# A nanobody against a WhiB regulator, change by change

How do you grip a surface where arginines, glutamates and greasy side chains sit side by side? Burying a charged group costs it its water, so a binder has to offer something in return while still fitting the hydrophobic parts. That was the problem posed by our target, a WhiB family transcriptional regulator from Streptomyces triticirhizae, or possibly one domain of it.

Here is the target: MDATGSPQPACTGLDLRAFFPKPSDLGERPTAPERYALAVCAVCPIRRRCLRDDLNAATDLSDVNGVFGGLRQAERREIIRARAQAAKDTEVAK

And here is the starting nanobody: QVQLVESGGGLVQAGDSLRLSCAASGRYSELFKMGWFRQAPGKERERVASIYLVSGGADYADSVKGRFTISRDNAKRTLYLQMNTLKPEDTAVYYCAAADIDLNTYWGQGTQVTVSS

The predicted pose of the binder on its target:
Amino acid sequence: MDATGSPQPACTGLDLRAFFPKPSDLGERPTAPERYALAVCAVCPIRRRCLRDDLNAATDLSDVNGVFGGLRQAERREIIRARAQAAKDTEVAK
Amino acid sequence: QVQLVESGGGLVQAGDSLRLSCAASGRYSELFKMGWFRQAPGKERERVASIYLVSGGADYADSVKGRFTISRDNAKRTLYLQMNTLKPEDTAVYYCAAADIDLNTYWGQGTQVTVSS
């Protein structure tokens, strides 16, 4: 637990460069370096919060880099696009 | 908050085709990924195929590549699995699954596919 009473991230003490591997596209399987980072995130007790905070901080796709919250770069960019499409669909439905 | 309902399963002969459908209700626009899983008697559930709803990028288990095709129709809120050249080893309960933008996972009840030799 850290000073706020939250569990520590599973990546604590690891080389953070491992979380910025060369990205794969969504039509491809994750690369071995991506799978390493994804596996660390899969056991992270704050995985969902980490992901939510990263996605909410992004202002455009160029802010979405590396593996965060258990999702590779391409997947997080897909979520940003899905949010934009959902907002557009709500506008058209008015 | 998505409900998933599979349909299209049944009993067919080896070599036949089937098309599975999964109707999604609720907050479909919040989903970013869907997929098909299957579980044969005495085996663990395995991923068959997955698709990203915006981009359309798809991935398949090696055992079904070239025979199965996953697709989605966002306007109809429906996921499909076209299964061609069916084999007895494809016999299983097939489940529809989805993930939303908050990382919640949703599962259908499953539909039985039986392939007789």
């Amino acid at each position: 637990m850290d000073a706020t009473g939250s569990p520590q991230p599973a990546c604590t003490g690891l080389d953070l460069r491992a979380f910025f591997p060369k990205p794969s596209d969504l039509g491809e399987r994750p690369t071995a370096p991506e799978r390493y980072a994804l596996a660390v995130c899969a056991v992270c007790p704050i995985r969902r919060r980490c992901l939510r905070d990263d996605l909410n901080a992004a202002t455009d796709l160029s802010d979405v880099n590396g593996v965060f919250g258990g999702l590779r770069q391409a997947e997080r960019r897909e979520i940003i696009r899905a949010r934009a499409q959902a907002a557009k669909d709500t506008e058209v439905a008015k | 908050q998505v409900q998933l309902v599979e349909s299209g399963g049944g009993l067919v002969q080896a070599g036949d085709s089937l098309r599975l459908s999964c109707a999604a209700s609720g907050r479909y626009s919040e989903l970013f990924k869907m997929g098909w899983f299957r579980q044969a008697p005495g085996k663990e559930r395995e991923r068959v195929a997955s698709i990203y709803l915006v981009s359309g990028g798809a991935d398949y288990a090696d055992s079904v590549k070239g025979r199965f095709t996953i697709s989605r129709d966002n306007a109809k809120r429906t996921l499909y699995l076209q299964m061609n050249t069916l084999k007895p080893e494809d016999t299983a309960v097939y489940y529809c699954a989805a993930a939303d933008i908050d990382l919640n996972t949703y599962w259908g009840q499953g539909t039985q596919v039986t392939v007789s030799s």

Every structure, and every verdict on whether a change helped or hurt binding, came from computation rather than measurement. Numbering runs sequentially along each chain, without an antibody scheme. Each trial was built on the best design so far, initially the starting nanobody, and compared with it.

## Trial 1: p.Tyr52Phe/p.Asn104Gly

We began with binder Tyr52, in CDR2, which lay against target Leu26, Glu75 and Glu78 and hydrogen-bonded to Glu75. In CDR3, Asn104 hydrogen-bonded to target Arg48. With both changed, the binder likely ranked below the starting design. No reliable pose emerged. Each change removed a hydrogen-bonding group, so either could have been responsible.

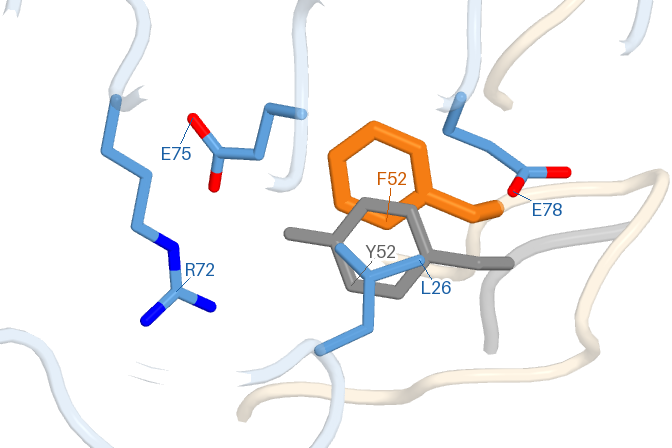
Here is p.Tyr52Phe by target Leu26, Arg72, Glu75 and Glu78, with the old side chain gray, the new one orange and the target's residues blue. Throughout, dashed lines are the polar contacts of just the one model drawn; the text goes by what most predictions agree on, which may be fewer bonds.

## Trial 2: p.Lys33Ala/p.Tyr52Asp

Binder Lys33, in CDR1, only grazed target Glu75, the hydrogen-bond partner of Tyr52. With these changes introduced, predicted affinity fell. The complex could not be modelled with confidence. Removing a positive charge and adding a negative one beside the target's glutamates plausibly created repulsion.

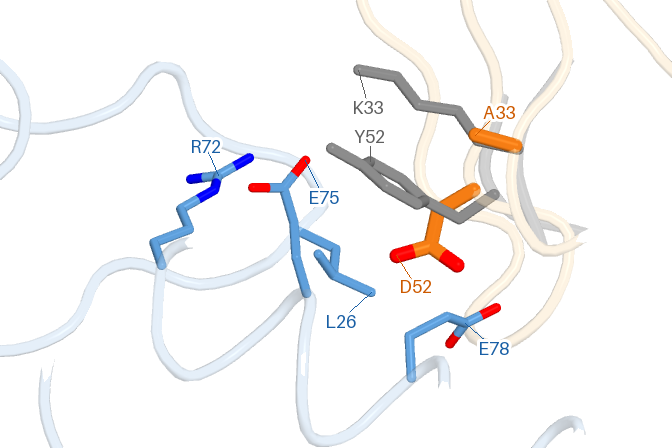
Changes p.Tyr52Asp/p.Lys33Ala, overlaid on the earlier pose, with target Leu26, Arg72, Glu75 and Glu78.

## Trial 3: p.Lys33Ala/p.Thr105Ala

Here Lys33, at the edge of target Glu75, changed along with CDR3's Thr105, which had no lasting contact. The predicted effect on affinity was detrimental, and the pose was uncertain. Such sparse contacts hardly explain that, though lysine's charge may have mattered at a distance.

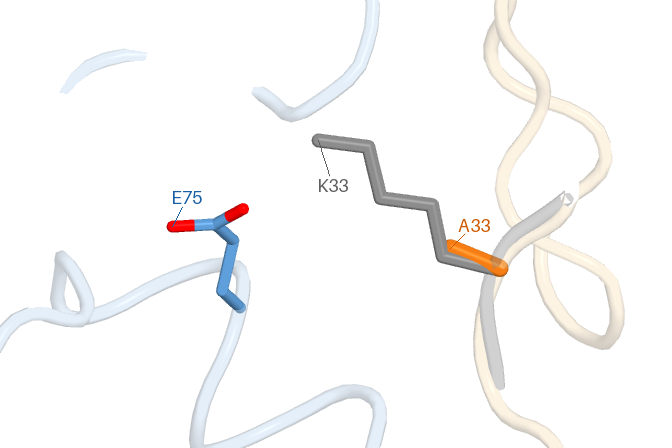
Change p.Lys33Ala, overlaid on the earlier pose, with target Glu75.

## Trial 4: p.Lys33Leu/p.Tyr52Phe/p.Gly57Lys/p.Asn104Gln

Binder Lys33 and Tyr52 faced target Glu75, Asn104 bonded to target Arg48, and Gly57 in CDR2 had no steady partner. This variant was expected to rank below the starting design. It had no dependable pose. Taking both a charge and a hydroxyl away from Glu75 was one possible cause among several.

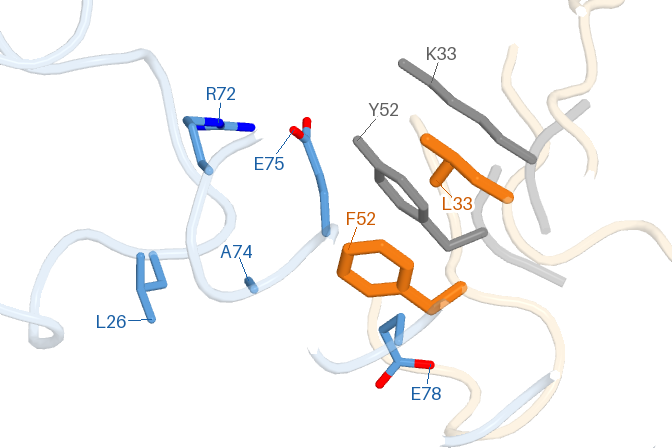
Changes p.Tyr52Phe/p.Lys33Leu with target Leu26, Arg72, Ala74, Glu75 and Glu78.

## Trial 5: p.Leu53Gly/p.Leu103Gly

In CDR2, Leu53 just brushed target Glu78, while CDR3's Leu103 nestled against target Arg47, Leu51 and Leu71. With glycine at both positions, computed affinity dropped. The binder's placement became unclear. I suspect the loss of Leu103's hydrophobic packing, although glycines can also loosen loops.

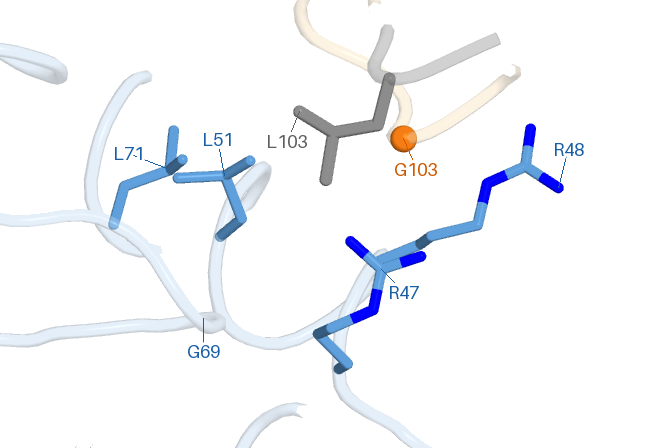
Change p.Leu103Gly with target Arg47, Arg48, Leu51, Gly69 and Leu71.

## Trial 6: p.Tyr52Ser/p.Asp59Asn

Tyr52 held target Glu75, and its CDR2 neighbor Asp59 formed a salt bridge with target Arg29. The modelled effect on affinity was unfavorable, with no trustworthy pose. Serine has a hydroxyl but lacks tyrosine's reach, and asparagine lacks aspartate's charge, so both contacts may have suffered.

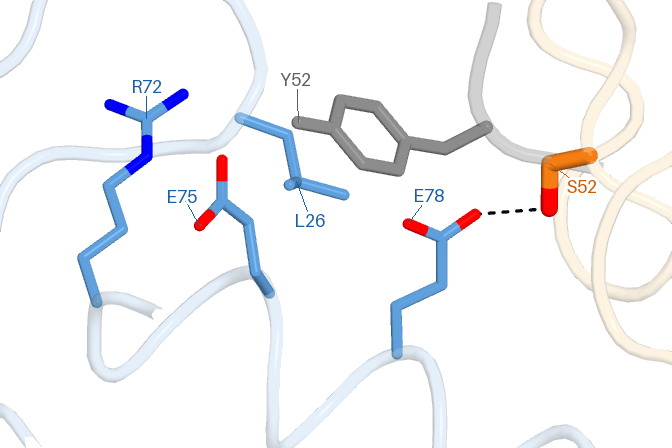
Change p.Tyr52Ser with target Leu26, Arg72, Glu75 and Glu78.

## Trial 7: p.Ile101Asp/p.Asp102Tyr

In CDR3, Ile101 rested on target Ile79, and Asp102 made a backbone hydrogen bond with target Arg48. With this pair changed, the binder likely ranked far above the starting design, and both changes were carried forward.

Asp101 still touched Ile79 and added a salt bridge to target Arg83. Tyr102 only skimmed Arg48, while framework Tyr60 gained a backbone hydrogen bond with target Arg29. Moving the negative charge along the loop seemed to give it a good partner, though neither change was tested alone.

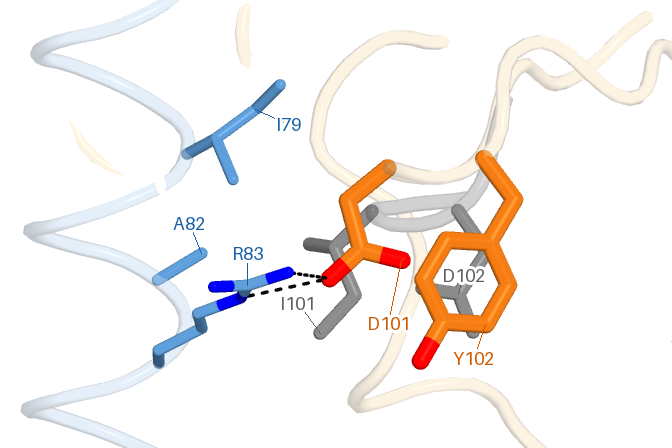
Changes p.Ile101Asp/p.Asp102Tyr with target Ile79, Ala82 and Arg83.

## Trial 8: p.Leu103Tyr/p.Asn104Trp

Binder Leu103 now sat among target Arg47, Arg48, Leu51 and Leu71, and Asn104 only grazed Arg48. With the aromatics introduced, predicted affinity fell sharply. No convincing pose was found. The rings may have been too bulky for a space that accommodated leucine.

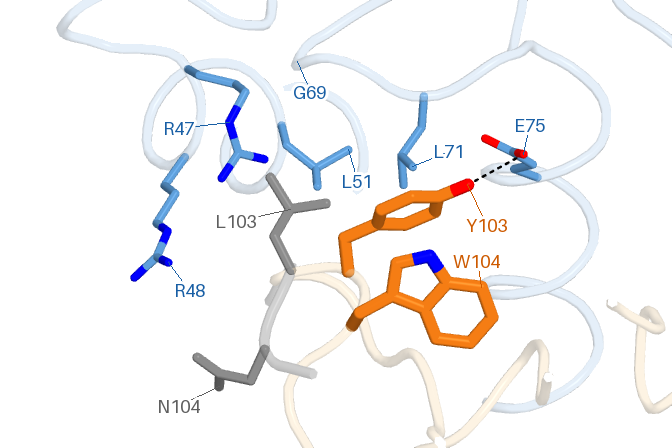
Changes p.Leu103Tyr/p.Asn104Trp with target Arg47, Arg48, Leu51, Gly69, Leu71 and Glu75.

## Trial 9: p.Tyr52Gly/p.Asn104Arg

Tyr52 still lay against target Leu26, Glu75 and Glu78, with Asn104 at the fringe of target Arg48. The expected effect on affinity was strongly detrimental, and the pose was unresolved. Glycine removed the ring and its hydroxyl, and the new arginine may have been repelled by Arg48.

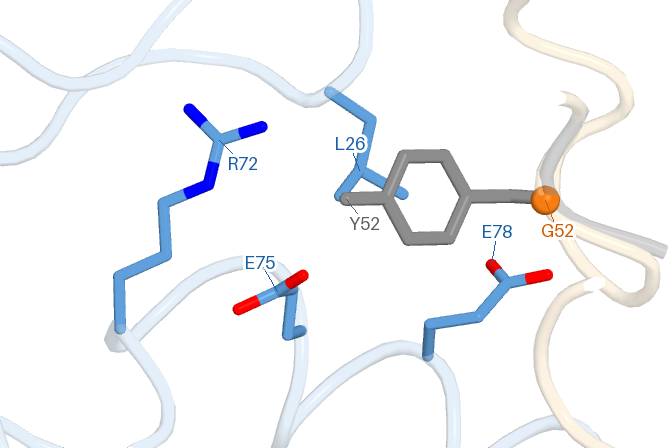
Change p.Tyr52Gly, overlaid on the earlier pose, with target Leu26, Arg72, Glu75 and Glu78.

## Trial 10: p.Lys33Tyr/p.Ala58Leu/p.Asp101Trp/p.Leu103Trp

By now binder Lys33 formed a salt bridge with target Glu75, as Asp101 did with target Arg83. Ala58 in CDR2 brushed target Gly27, and Leu103 occupied its patch by target Leu51 and Leu71. The variant likely ranked far below the best design so far. It yielded no reliable pose, perhaps because charge pairing had been traded for bulk.

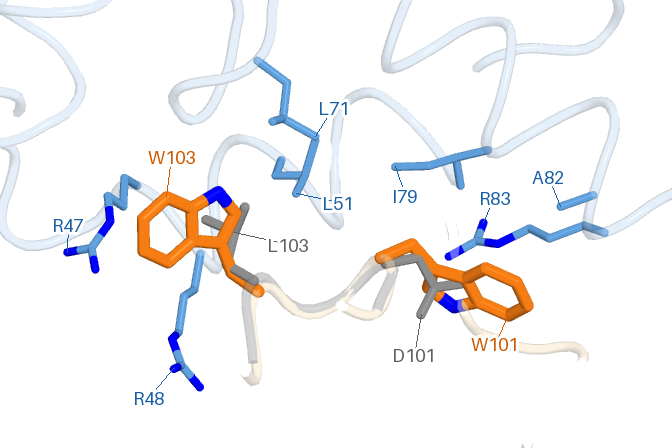
Changes p.Leu103Trp/p.Asp101Trp, overlaid on the earlier pose, with target Arg47, Arg48, Leu51, Leu71, Ile79, Ala82 and Arg83.

## Trial 11: p.Gly57Tyr/p.Tyr102Asn

Binder Gly57 had no stable contact, and Tyr102 hardly reached target Arg48. With these changes introduced, predicted affinity rose, and both were kept.

Tyr57 settled against target Leu26 and Gly27, and Asn102 restored the backbone hydrogen bond with Arg48, although binder Leu53 lost one with target Glu78. The ring may have covered unused surface, and the smaller asparagine may have let CDR3 sit closer.

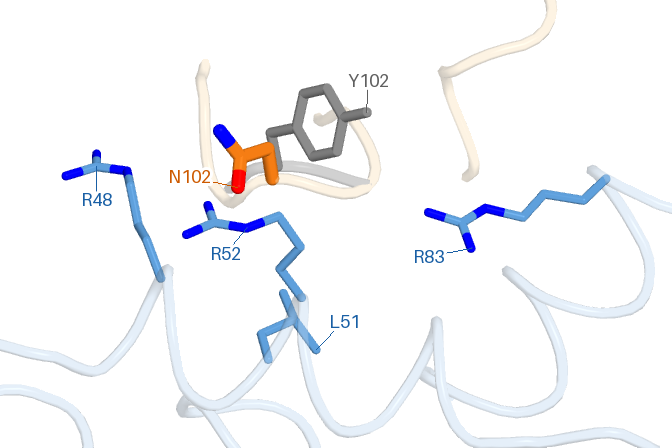
Change p.Tyr102Asn with target Arg48, Leu51, Arg52 and Arg83.

## Trial 12: p.Tyr57Ser/p.Asp101Ile/p.Asn102Asp/p.Asn104Arg

Tyr57 covered target Leu26 and Gly27, Asp101 paired with target Arg83, and Asn102 and Asn104 lay by target Arg48. The computed effect on affinity was severely detrimental.

Ser57 retained only Leu26. Ile101 touched Ile79 and Arg83 without a salt bridge, Asp102 merely grazed Arg83, and Arg104 found no steady partner. In CDR1, Phe32 also came off target Leu71, Glu75 and Glu78. Apparently a charge at 102 could not stand in for one at 101, though the other changes blurred the comparison.

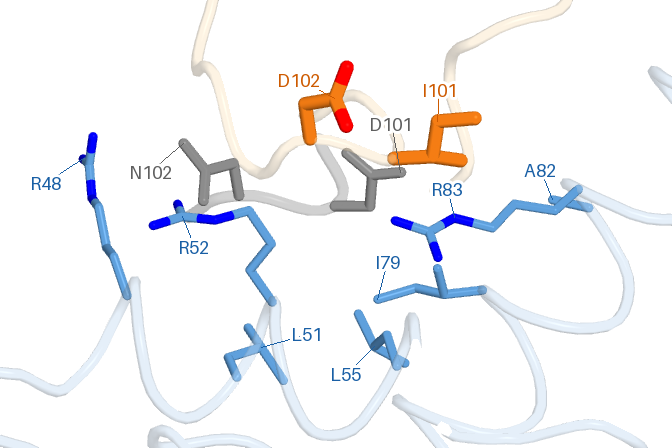
Changes p.Asp101Ile/p.Asn102Asp with target Arg48, Leu51, Arg52, Leu55, Ile79, Ala82 and Arg83.

## Trial 13: p.Lys33Leu/p.Tyr57Ser/p.Asp101Ile/p.Asn102Asp

The same changes to Tyr57, Asp101 and Asn102, which faced target Leu26, Arg83 and Arg48 respectively, now came with replacement of Lys33, the partner of target Glu75. The binder was predicted to rank far below the best design so far. Its pose was uncertain. Giving up the salt bridges and the ring together probably cost too much.

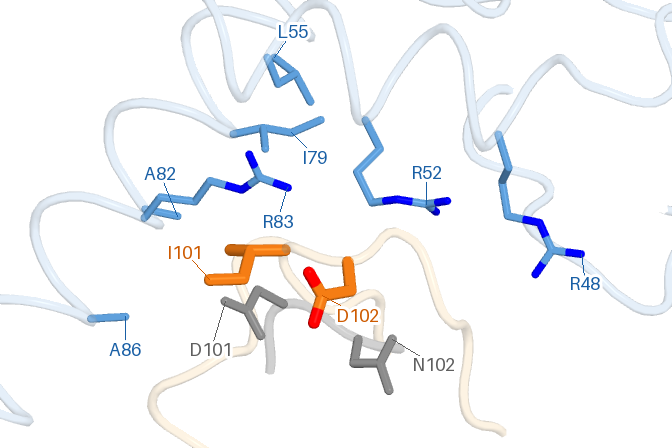
Changes p.Asp101Ile/p.Asn102Asp with target Arg48, Arg52, Leu55, Ile79, Ala82, Arg83 and Ala86.

## Trial 14: p.Glu30Ser/p.Phe32Tyr/p.Val54Leu/p.Ala58Thr

In CDR1, Phe32 leaned on target Leu71, Glu75, Glu78 and Ile79. In CDR2, Val54 touched target Glu78, Arg81 and Ala82, with a backbone hydrogen bond to Glu78. Glu30 and Ala58 had no persistent contacts. With these changes, modelled affinity increased, and all four were carried forward.

Tyr32 kept the ring's partners except Glu78, Leu54 kept valine's, and Ser30 and Thr58 had no steady ones. Elsewhere, binder Ser55 gained a hydrogen bond to Glu78, and Asp59 now also packed against target Arg29. CDR2 may have seated better, but the contacts did not single out a responsible change.

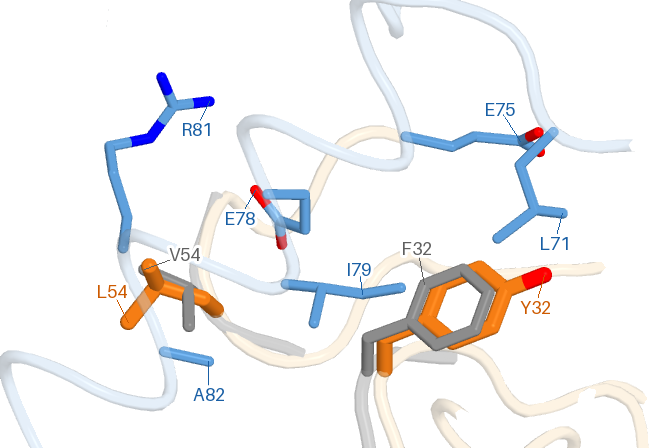
Changes p.Phe32Tyr/p.Val54Leu with target Leu71, Glu75, Glu78, Ile79, Arg81 and Ala82.

## Trial 15: p.Tyr52Phe/p.Tyr57Phe

Tyr52 now hydrogen-bonded to target Arg72 and Glu75 while touching Leu26, and Tyr57 lay over target Leu26 and Gly27. The predicted effect of removing both hydroxyls was detrimental to affinity.

Phe57 kept the same contacts, but Phe52 lost its hydrogen bonds and shifted toward target Ala74, Glu75 and Glu78. Binder Tyr32 left Leu71 and bonded to Glu75, amid other rearrangements. That pointed to Tyr52's hydroxyl as the likelier loss.

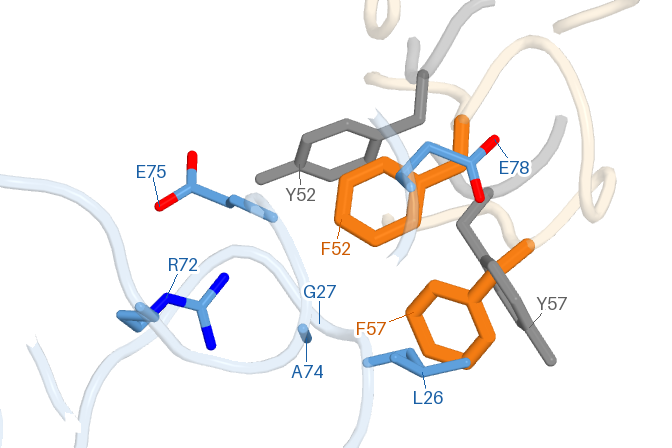
Changes p.Tyr52Phe/p.Tyr57Phe with target Leu26, Gly27, Arg72, Ala74, Glu75 and Glu78.

## Trial 16: p.Ser55Pro/p.Asn104Gln

Binder Ser55 held target Glu78 through backbone and side-chain hydrogen bonds, while Asn104 skimmed target Arg48. This variant likely ranked far below the best design so far. No credible pose remained. Proline has neither a backbone NH nor a hydroxyl to offer a glutamate, making it the stronger suspect.

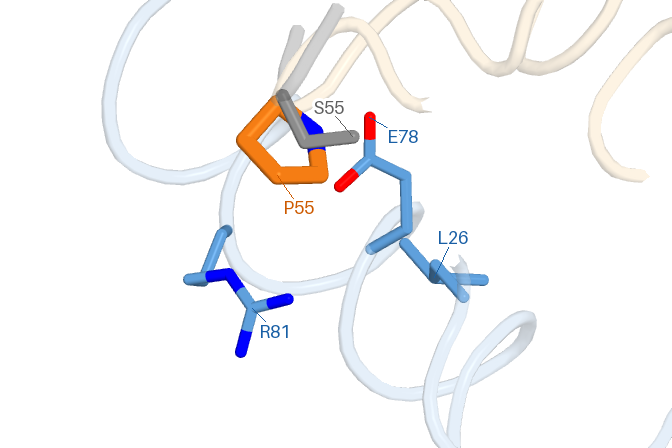
Change p.Ser55Pro, overlaid on the earlier pose, with target Leu26, Glu78 and Arg81.

## Trial 17: p.Asp101Tyr/p.Asn102Glu

Asp101 touched target Ile79 and paired with Arg83, and Asn102 made its backbone bond with target Arg48. With these changes introduced, expected affinity fell steeply.

Tyr101 lay along target Ala82, Arg83 and Ala86, with a backbone hydrogen bond to Arg83, which Glu102 only brushed. Binder Asp62 gained a salt bridge to target Arg29, but Tyr32 left Leu71, and Tyr52 and Leu54 lost hydrogen bonds to Arg72 and Glu78 respectively. Without Asp101's salt bridge, the binder seemed to shift, and the new contacts did not compensate.

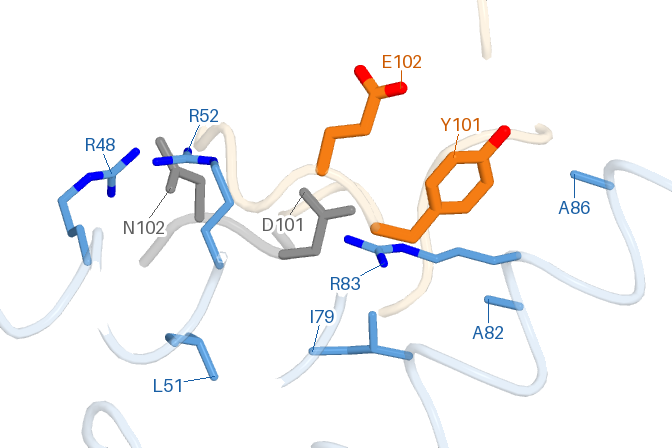
Changes p.Asp101Tyr/p.Asn102Glu with target Arg48, Leu51, Arg52, Ile79, Ala82, Arg83 and Ala86.

## Trial 18: p.Tyr52Ala/p.Asp59Ile

Tyr52 bonded to target Arg72 and Glu75, and Asp59 formed its salt bridge with target Arg29. The computed effect on affinity was heavily unfavorable.

Ala52 touched target Leu26 and Glu78, and Ile59 touched Gly27, but the polar links were gone. Binder Tyr60 also lost its bond with Arg29, and Tyr32 slid off Leu71. Nonpolar contact apparently could not satisfy these charged partners.

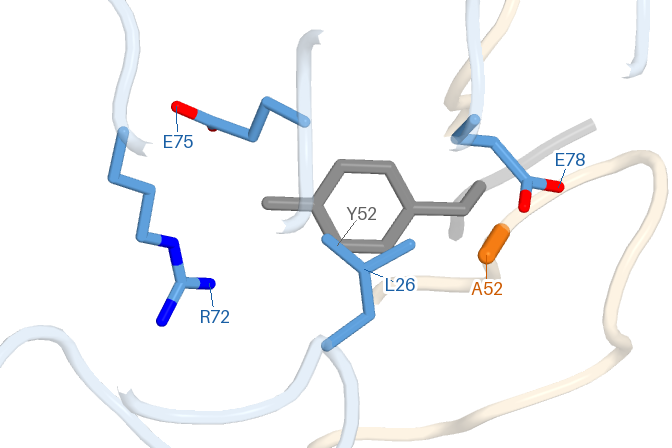
Change p.Tyr52Ala with target Leu26, Arg72, Glu75 and Glu78.

## What this target wants from a binder

The best design overall came from trial 14 and carried p.Glu30Ser/p.Phe32Tyr/p.Val54Leu/p.Gly57Tyr/p.Ala58Thr/p.Ile101Asp/p.Asp102Asn. It was predicted to bind far better than the start, with a confidently modelled interface.

Here is its sequence: QVQLVESGGGLVQAGDSLRLSCAASGRYSSLYKMGWFRQAPGKERERVASIYLLSGYTDYADSVKGRFTISRDNAKRTLYLQMNTLKPEDTAVYYCAAADDNLNTYWGQGTQVTVSS

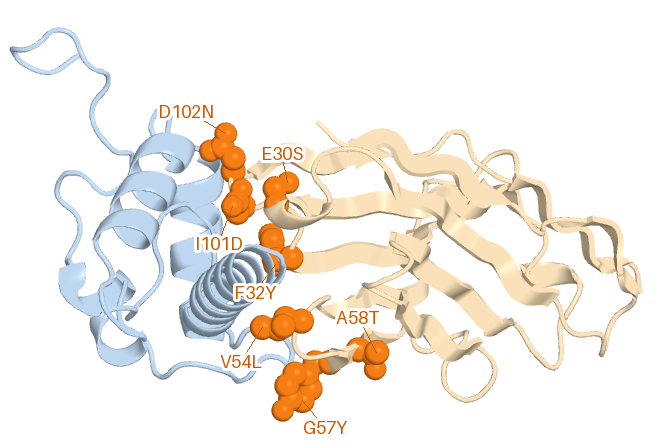
The final complex, with the target pale blue, the binder pale orange and the side chains that differ from the start as orange spheres.

So what did the predictions favor? Remember that changes always came in groups, so each position's role is an inference.

For the charged surface, they favored well-placed partners: binder Asp101 for target Arg83, Asp59 for Arg29, Tyr52's hydroxyl for Arg72 and Glu75, and Ser55 for Glu78. A small, neutral asparagine suited 102, bonding through the backbone to target Arg48.

For packing, they favored leucine at binder 103 against target Leu51 and Leu71, an aromatic ring at 32 over Leu71 and Ile79, another at 57 over Leu26 and Gly27, and an aliphatic side chain at 54 by Arg81 and Ala82.

They disfavored every variant that replaced binder Lys33, Tyr52 or Asn104, although the contacts explained little about Asn104. They also argued against proline at 55, glycine or bulky rings at 103, and giving up the negative charge at 59 or 101.